Designing a minibinder against a Beggiatoa transcriptional regulator

The target is a putative transcriptional regulator with C-terminal CBS domains from Beggiatoa, or possibly one domain of it.

Target sequence: MHIYRLKLISMMSIQIDIGRRIRQIRKEKGLTQTDLANALGFDRSFLSKIEAGTSDVTSSTLYEIAKYLDISVASLYGEEPSPPLERETKRLSELLETLSPEEIAIIKKVMYAFADSNKFRHKTVS

Starting binder sequence: MPDLSLEEIIERGRAYAENDPEGRAELERAIRYIRSLKLRPKVLRVIFMIIRIYFRARRRRRRRQ

Folding the sequences together gives this model.
């Protein structure tokens, strides 16, 4: 019971975040709620509840929304839209300059341990 | 910028590795190492940024190739 209540609360928070991201992306593509709802065969009121996070939306419904908006379902679960990758990389470089030499050595070991998988050997075969 | 706990980094990192078994395995190995250390919140924040950038770059390469 306790574990299931924690999962339910977490699911409700995720629905609110997902709804906000759907609204943001829809607006970025210049679509009204009516436009998106009609394209997906939904009532506008149903889409409005999804965007507000007050409707229990299924995974298949999220997939259809993501497919129409030309995004991945995973991006709906993520943080707010991220800045360009190049900008994020520059910010990381600036933060690294604020770390001690000992902390930088730890970061290098984390990166090595993180990348110490079959992936690098698979990539280098080419 | 609020401090991220290791558990929050794990949760967010796993979302980045969704449907990516190889990426998930890499993430779990890195998390196991991080758990063996006592790191300041600032260092944990840097590690999280590295994870996020890594998976963003990984997805960008797959989609463009």
């Amino acid at each position: 019971m306790h574990i299931y209540r924690l999962k339910l609360i977490s699911m409700m928070s995720i629905q609110i975040d997902i709804g906000r991201r759907i609204r943001q992306i829809r607006k970025e593509k210049g679509l009204t709620q009516t436009d998106l709802a009609n394209a997906l065969g939904f009532d506008r009121s149903f889409l409005s509840k999804i965007e507000a996070g007050t409707s229990d939306v299924t995974s298949s419904t999220l997939y259809e929304i993501a497919k129409y908006l030309d995004i991945s379902v995973a991006s709906l679960y993520g943080e707010e839209p991220s800045p360009p990758l190049e900008r994020e990389t520059k910010r990381l470089s600036e933060l690294l300059e604020t770390l001690s030499p000992e902390e930088i050595a730890i970061i290098k070991k984390v990166m090595y341990a993180f990348a110490d998988s079959n992936k690098f050997r698979h990539k280098t075969v080419s | 910028m609020p401090d991220l706990s290791l558990e929050e980094i794990i949760e967010r990192g796993r979302a980045y590795a969704e449907n990516d078994p190889e990426g998930r395995a890499e993430l779990e190995r890195a998390i196991r190492y991080i758990r063996s250390l006592k790191l300041r919140p600032k260092v944990l924040r840097v590690i999280f940024m590295i994870i996020r950038i890594y998976f963003r770059a990984r997805r960008r390469r797959r989609r463009r190739q």

Every outcome here comes from scoring a predicted interface, so structures and outcomes alike are computed, not measured.

1. How does the starting binder fare with p.Glu18Phe, p.Leu37Met and p.Lys42Asn? Result: It scores about the same, and the start remains the working design. Binder position 18 makes no steady contact either way, and Met37 takes over leucine's hydrophobic contact with target Ile106. Asn42 loses lysine's hydrogen bond to target Thr98, but the shifted pose adds contacts with target Leu92 and Leu95 that may compensate.

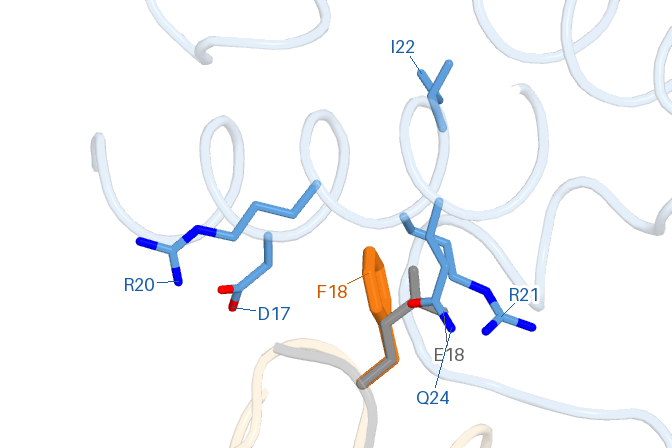
Close-up of p.Glu18Phe, with the old side chain in gray laid onto the new pose, the new one in orange, and target Asp17, Arg20 and Arg21 in blue. Throughout, dashed lines are the polar contacts of just the one model drawn; the description keeps to bonds found in a majority of the models.

2. What follows from p.Val46Ile, p.Tyr54Arg and p.Arg56Ser? Result: The variant scores far below the working design. Binder Val46 originally sits against target Leu95, Leu99 and Ile107, Tyr54 meets target Phe114, and Arg56 forms a salt bridge with target Glu88. All three sites change together and no reliable pose emerges, so the loss cannot be pinned on one.

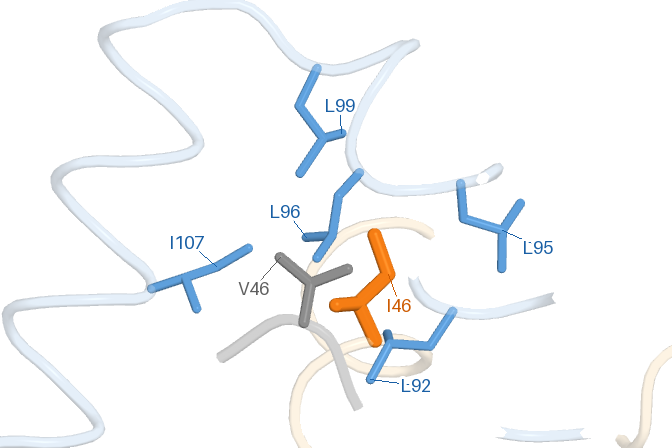
The p.Val46Ile replacement with target Leu95, Leu99 and Ile107.

3. What do p.Arg40Tyr, p.Ile50Trp and p.Arg58Glu do? Result: This combination scores below the working design. Tyrosine cannot keep binder Arg40's salt bridge with target Glu103, and tryptophan may be too bulky where Ile50 meets target Leu92 and Met111. Both explanations are inferences, because the variant's placement is uncertain.

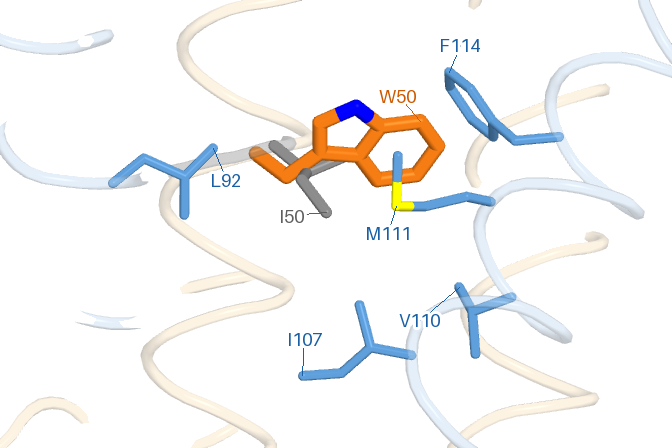
The p.Ile50Trp replacement with target Leu92, Met111 and Phe114.

4. Where do p.Arg29Glu, p.Val43Leu and p.Arg56Ile leave the binder? Result: It scores below the working design. Beforehand, binder Arg29 grazes target Ala113, Val43 rests on target Glu103, and Arg56 pairs with target Glu88. Losing that charge pair is a plausible cost, though there is no dependable pose to confirm it.

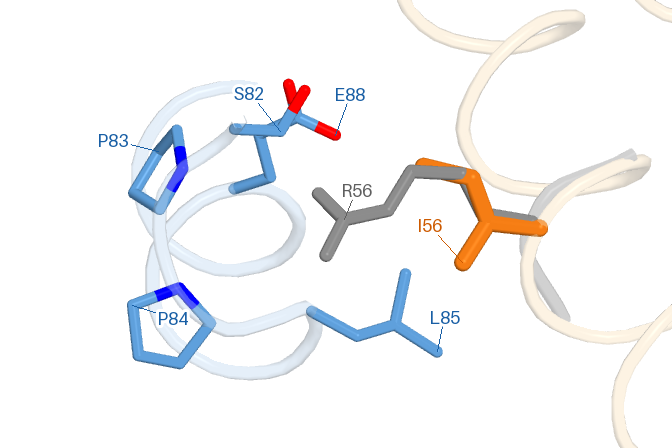
The p.Arg56Ile replacement, laid onto the earlier pose, with target Pro83, Leu85 and Glu88.

5. What is the effect of p.Glu26Val with p.Arg58Asp? Result: The pair scores below the working design. In the binder's second helix, Glu26 touches target Phe114 and Ser117, whereas Val26 touches target Ser117 and Asn118 in a shifted pose. Leaving the aromatic ring may matter. Binder Asp58 makes no steady contact, but aspartate could destabilize the third helix.

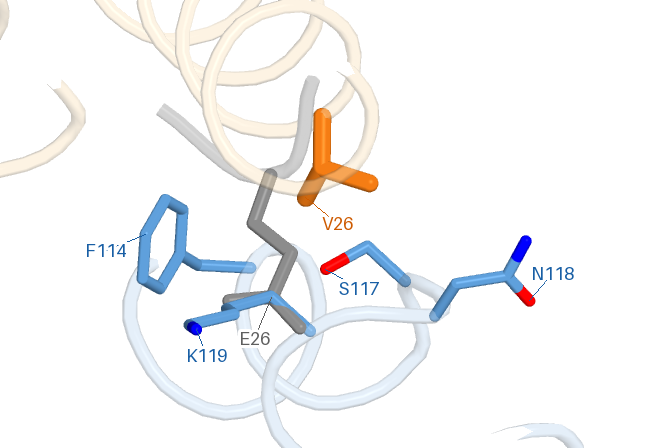
The p.Glu26Val replacement in the new pose, with target Phe114, Ser117 and Asn118.

6. How do p.Leu27Val and p.Arg58Gly compare? Result: They score below the working design. The shorter valine may fail to reach target Phe114 as binder Leu27 does, while glycine may loosen the third helix. The complex is too uncertain to separate these possibilities.

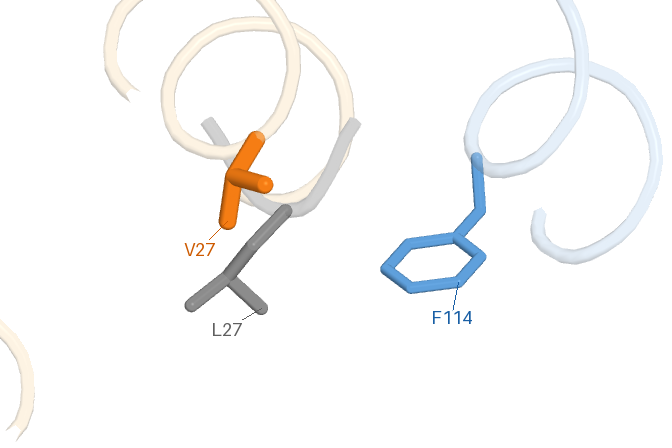
The p.Leu27Val replacement, laid onto the earlier pose, with target Phe114.

7. What happens with p.Arg29Met, p.Arg52Leu and p.Tyr54His? Result: The variant scores level with the working design and is not kept. Binder His54 still offers a ring to target Phe114, Met29 only brushes the target, and Leu52 gives up a salt bridge with target Glu88. The pose moves, adding salt bridges from binder Asp3 and Glu22 to target Arg91 and Arg121, respectively, which may offset the loss.

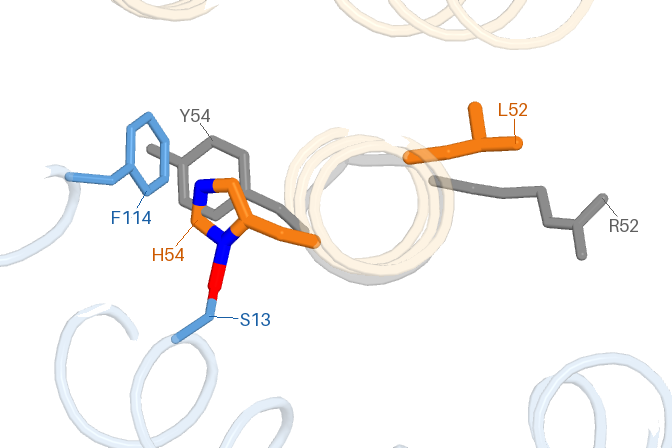
The p.Tyr54His and p.Arg52Leu replacements in the new pose, with target Ser13 and Phe114.

8. What comes of p.Val46Tyr and p.Phe48Tyr? Result: This step scores below the working design. Binder Phe48 has no steady target partner, while Val46 lies among three aliphatic target side chains. A large ring with a hydroxyl may fit poorly there, although the variant cannot be placed reliably.

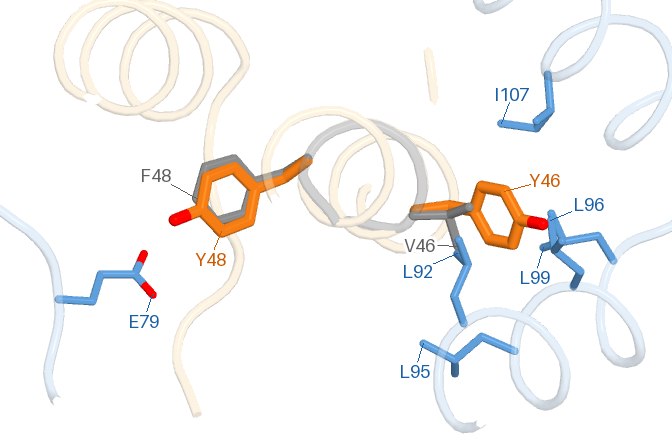
The p.Val46Tyr and p.Phe48Tyr replacements, laid onto the earlier pose, with target Leu95, Leu99 and Ile107.

9. How does the binder respond to p.Ala57Ile and p.Arg60Leu? Result: It scores above the working design, and both replacements carry forward. As the pose shifts, Ile57 in the binder's third helix reaches target Leu85, where alanine has no steady contact. Binder Leu60 loses arginine's faint touch on that same leucine. The added hydrophobic packing is the likelier benefit, but neither replacement is tested alone.

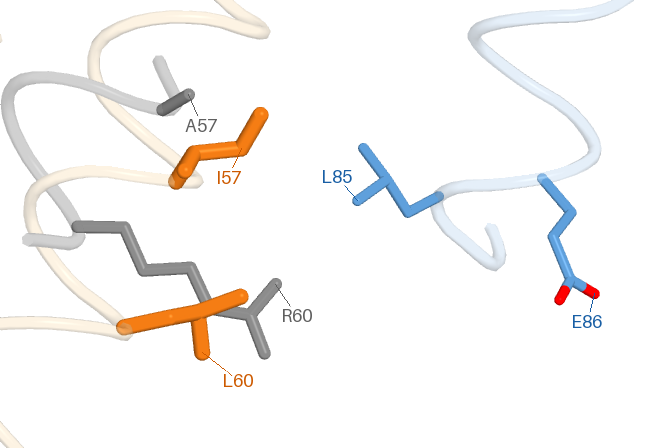
The p.Arg60Leu and p.Ala57Ile replacements with target Leu85 and Glu86.

10. What do p.Glu8Met and p.Arg12Leu do in the first helix? Result: The variant scores far below the working design. Neither binder position holds a steady contact before or after, so local contacts do not explain the drop. The effect may be indirect, since the binder moves and loses contacts with target Ala113 and Ile106.

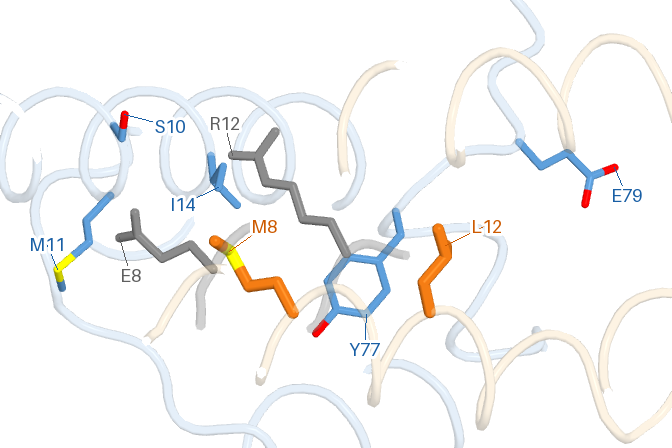
The p.Glu8Met and p.Arg12Leu replacements with target Ile14 and Tyr77.

11. How do p.Glu8Lys, p.Glu26Tyr and p.Arg56Lys fare? Result: Together they score far below the working design. Binder Lys8 makes no steady contact, and Tyr26 retains contacts with target Phe114 and Ser117. Binder Lys56, however, loses arginine's hydrogen bond to the target Pro83 backbone, its packing against Leu85 and its salt bridge with Glu88. Positive charge alone may be insufficient there, though the pose also shifts.

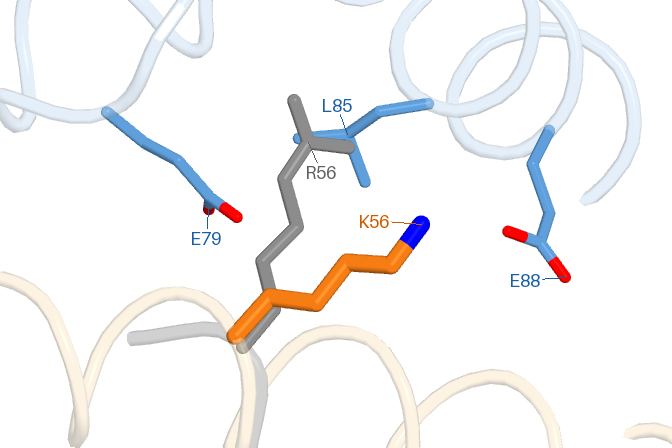
The p.Arg56Lys replacement in the new pose, with target Glu79, Leu85 and Glu88.

12. What follows from p.Lys42Ala, p.Val43Asn and p.Ile53Val? Result: The binder scores far below the working design. Its Ala42 cannot reproduce lysine's hydrogen bond to target Thr98, Asn43 makes a nonpolar contact site polar, and Val53 shortens a side chain lying against target Glu88. These losses along the third helix may add up, but no trustworthy pose is available.

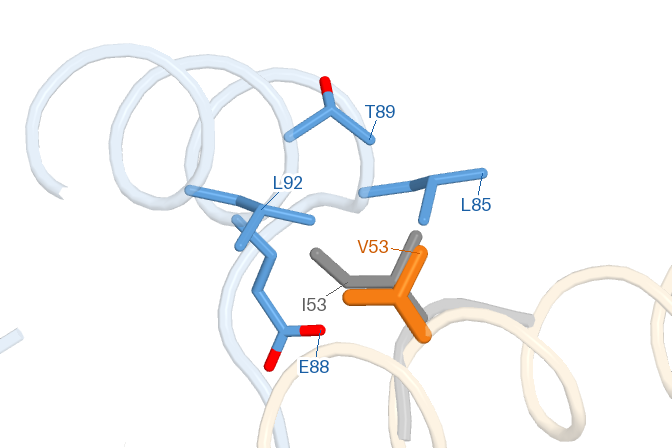
The p.Ile53Val replacement with target Leu85, Glu88, Thr89 and Leu92.

13. What is the effect of p.Glu11Val with p.Val46Gln? Result: This pair scores far below the working design. Binder Glu11 has no steady contact to lose, whereas Gln46 would bring a longer, polar side chain toward target Leu95, Leu99 and Ile107. That mismatch is a plausible cause, though the variant's pose is unresolved.

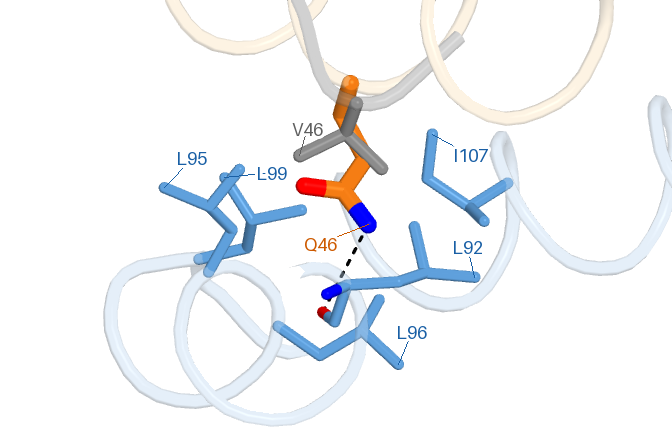
The p.Val46Gln replacement with target Leu95, Leu99 and Ile107.

14. Where do p.Glu26Arg, p.Ile34Val and p.Arg63Ala leave the binder? Result: It scores above the working design, and all three are kept. Binder Arg26 still lies against target Phe114, and trades a hydrogen bond to target Ser117 for one to the Phe114 backbone and a salt bridge with Asp116. Binder Val34 only grazes target Val110, which isoleucine contacts fully, and position 63 stays uninvolved. Reversing the charge near an aspartate may explain the gain, but is not isolated.

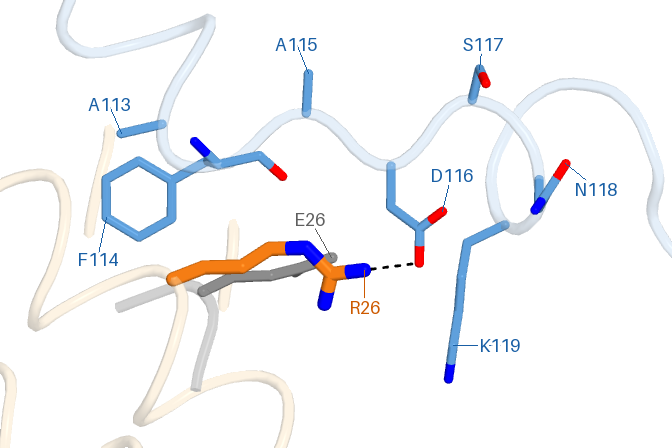
The p.Glu26Arg replacement with target Phe114, Asp116 and Ser117.

15. What happens with p.Lys42Ala, p.Val46Ser and p.Arg64Ala? Result: The set scores below the working design. Binder Ala42 loses the hydrogen bond to target Thr98, Ser46 only skims valine's former partners, target Leu95 and Ile107, and position 64 makes no steady contact. The pose shifts, and binder Tyr33 and Leu37 leave target Ile106. Shrinking two neighboring contact residues at once may remove too much support.

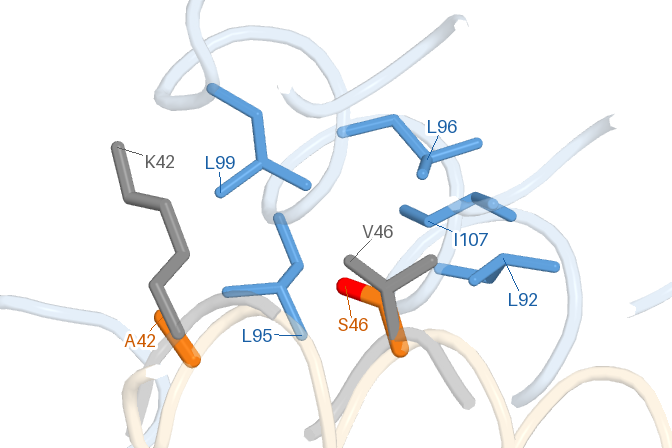
The p.Val46Ser and p.Lys42Ala replacements in the new pose, with target Leu95, Leu99 and Ile107.

16. How do p.Arg26His and p.Arg61Ala compare? Result: They score about even with the working design, which stays as it is. Binder His26 keeps contact with target Phe114 without arginine's hydrogen bond or salt bridge, and Ala61 loses only a slight touch on target Phe120. Those polar bonds appear dispensable here, perhaps because binder Ile50 now also reaches target Phe114.

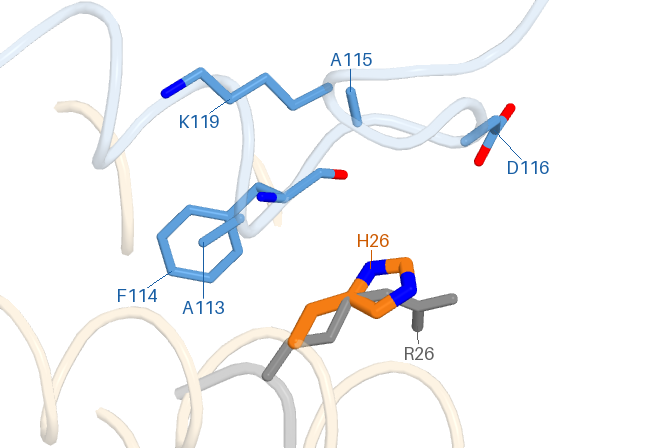
The p.Arg26His replacement with target Phe114 and Asp116.

17. What comes of p.Arg12Ala, p.Arg26Glu and p.Tyr33Ala? Result: This variant scores below the working design. Binder Ala12 loses contacts that arginine by now makes with target Ile14 and Tyr77, and Ala33 gives up tyrosine's packing across target Ile106, Lys109 and Val110. Binder Glu26 still meets target Phe114 but cannot pair with the like-charged Asp116. Any of the three could contribute.

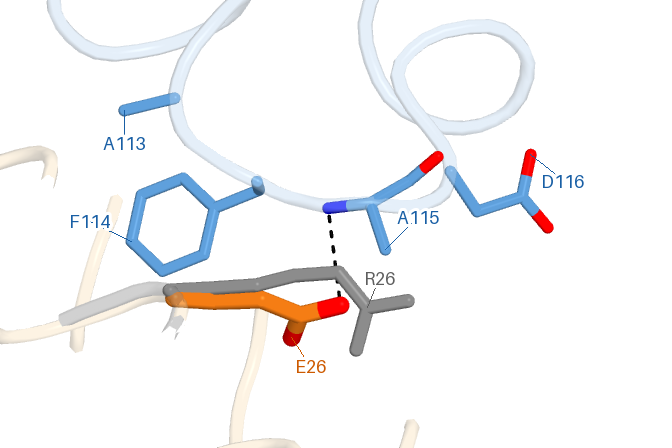
The p.Arg26Glu replacement in the new pose, with target Phe114 and Asp116.

18. What do p.Val46Ser, p.Met49Leu and p.Arg64Ala do? Result: The variant scores above the working design and replaces it. Binder Leu49 keeps methionine's contacts with target Arg91 and Leu92 but not Leu95, Ser46 touches its neighbors lightly, and Lys42 loses its hydrogen bond. Meanwhile, binder Ile50 gains target Phe114 and Ile53 gains target Leu85. Step 15 shares two of these replacements, so the difference lies in adding Leu49, retaining Lys42, or both.

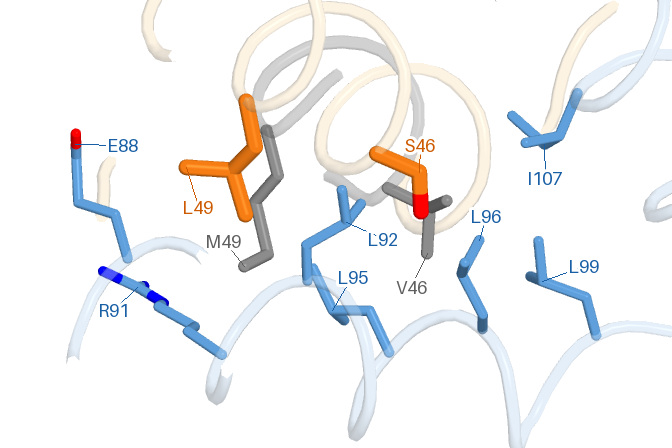
The p.Met49Leu and p.Val46Ser replacements with target Arg91, Leu92 and Leu95.

The design from step 18 is the best overall, scoring far above the start with a confidently predicted interface. It carries p.Glu26Arg, p.Ile34Val, p.Val46Ser, p.Met49Leu, p.Ala57Ile, p.Arg60Leu, p.Arg63Ala and p.Arg64Ala.

Final binder sequence: MPDLSLEEIIERGRAYAENDPEGRARLERAIRYVRSLKLRPKVLRSIFLIIRIYFRIRRLRRAAQ

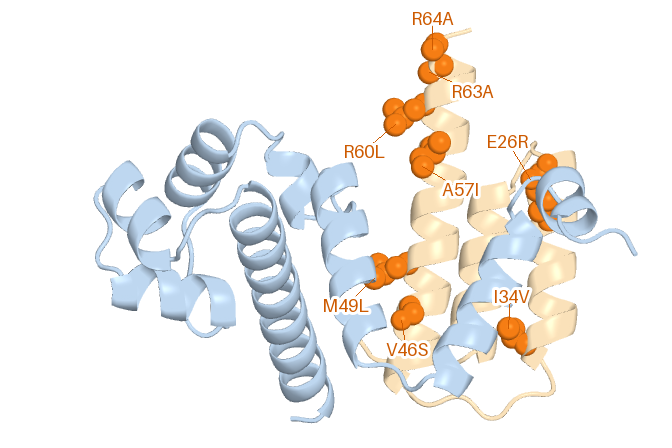
The final complex, with the target in pale blue, the binder in pale orange and side chains that differ from the start as orange spheres.

For this target, the predictions favor a hydrophobic binder face with positive charges at its edges. On the binder's third helix, aliphatic Ile47, Leu49, Ile50, Ile53 and Ile57 cover target Leu85, Leu92, Ile107, Val110 and Met111. Binder Leu27, Ala30, Ile50, Ile51 and Tyr54 surround target Phe114, joined by arginine or histidine at position 26. Aromatic Tyr33 and the binder's loop leucines, 37 and 39, cover target Ile106. Binder Arg40 pairs with target Glu103, while Arg56 and the apparently more replaceable Arg52 pair with target Glu88.

The predictions disfavor variants that put anything larger than valine at binder position 46, replace Arg56 even with lysine, trim Lys42 or Tyr33 to alanine, or place an acid or glycine at position 58. Because every step combines replacements, these preferences are inferred from patterns and are not isolated effects.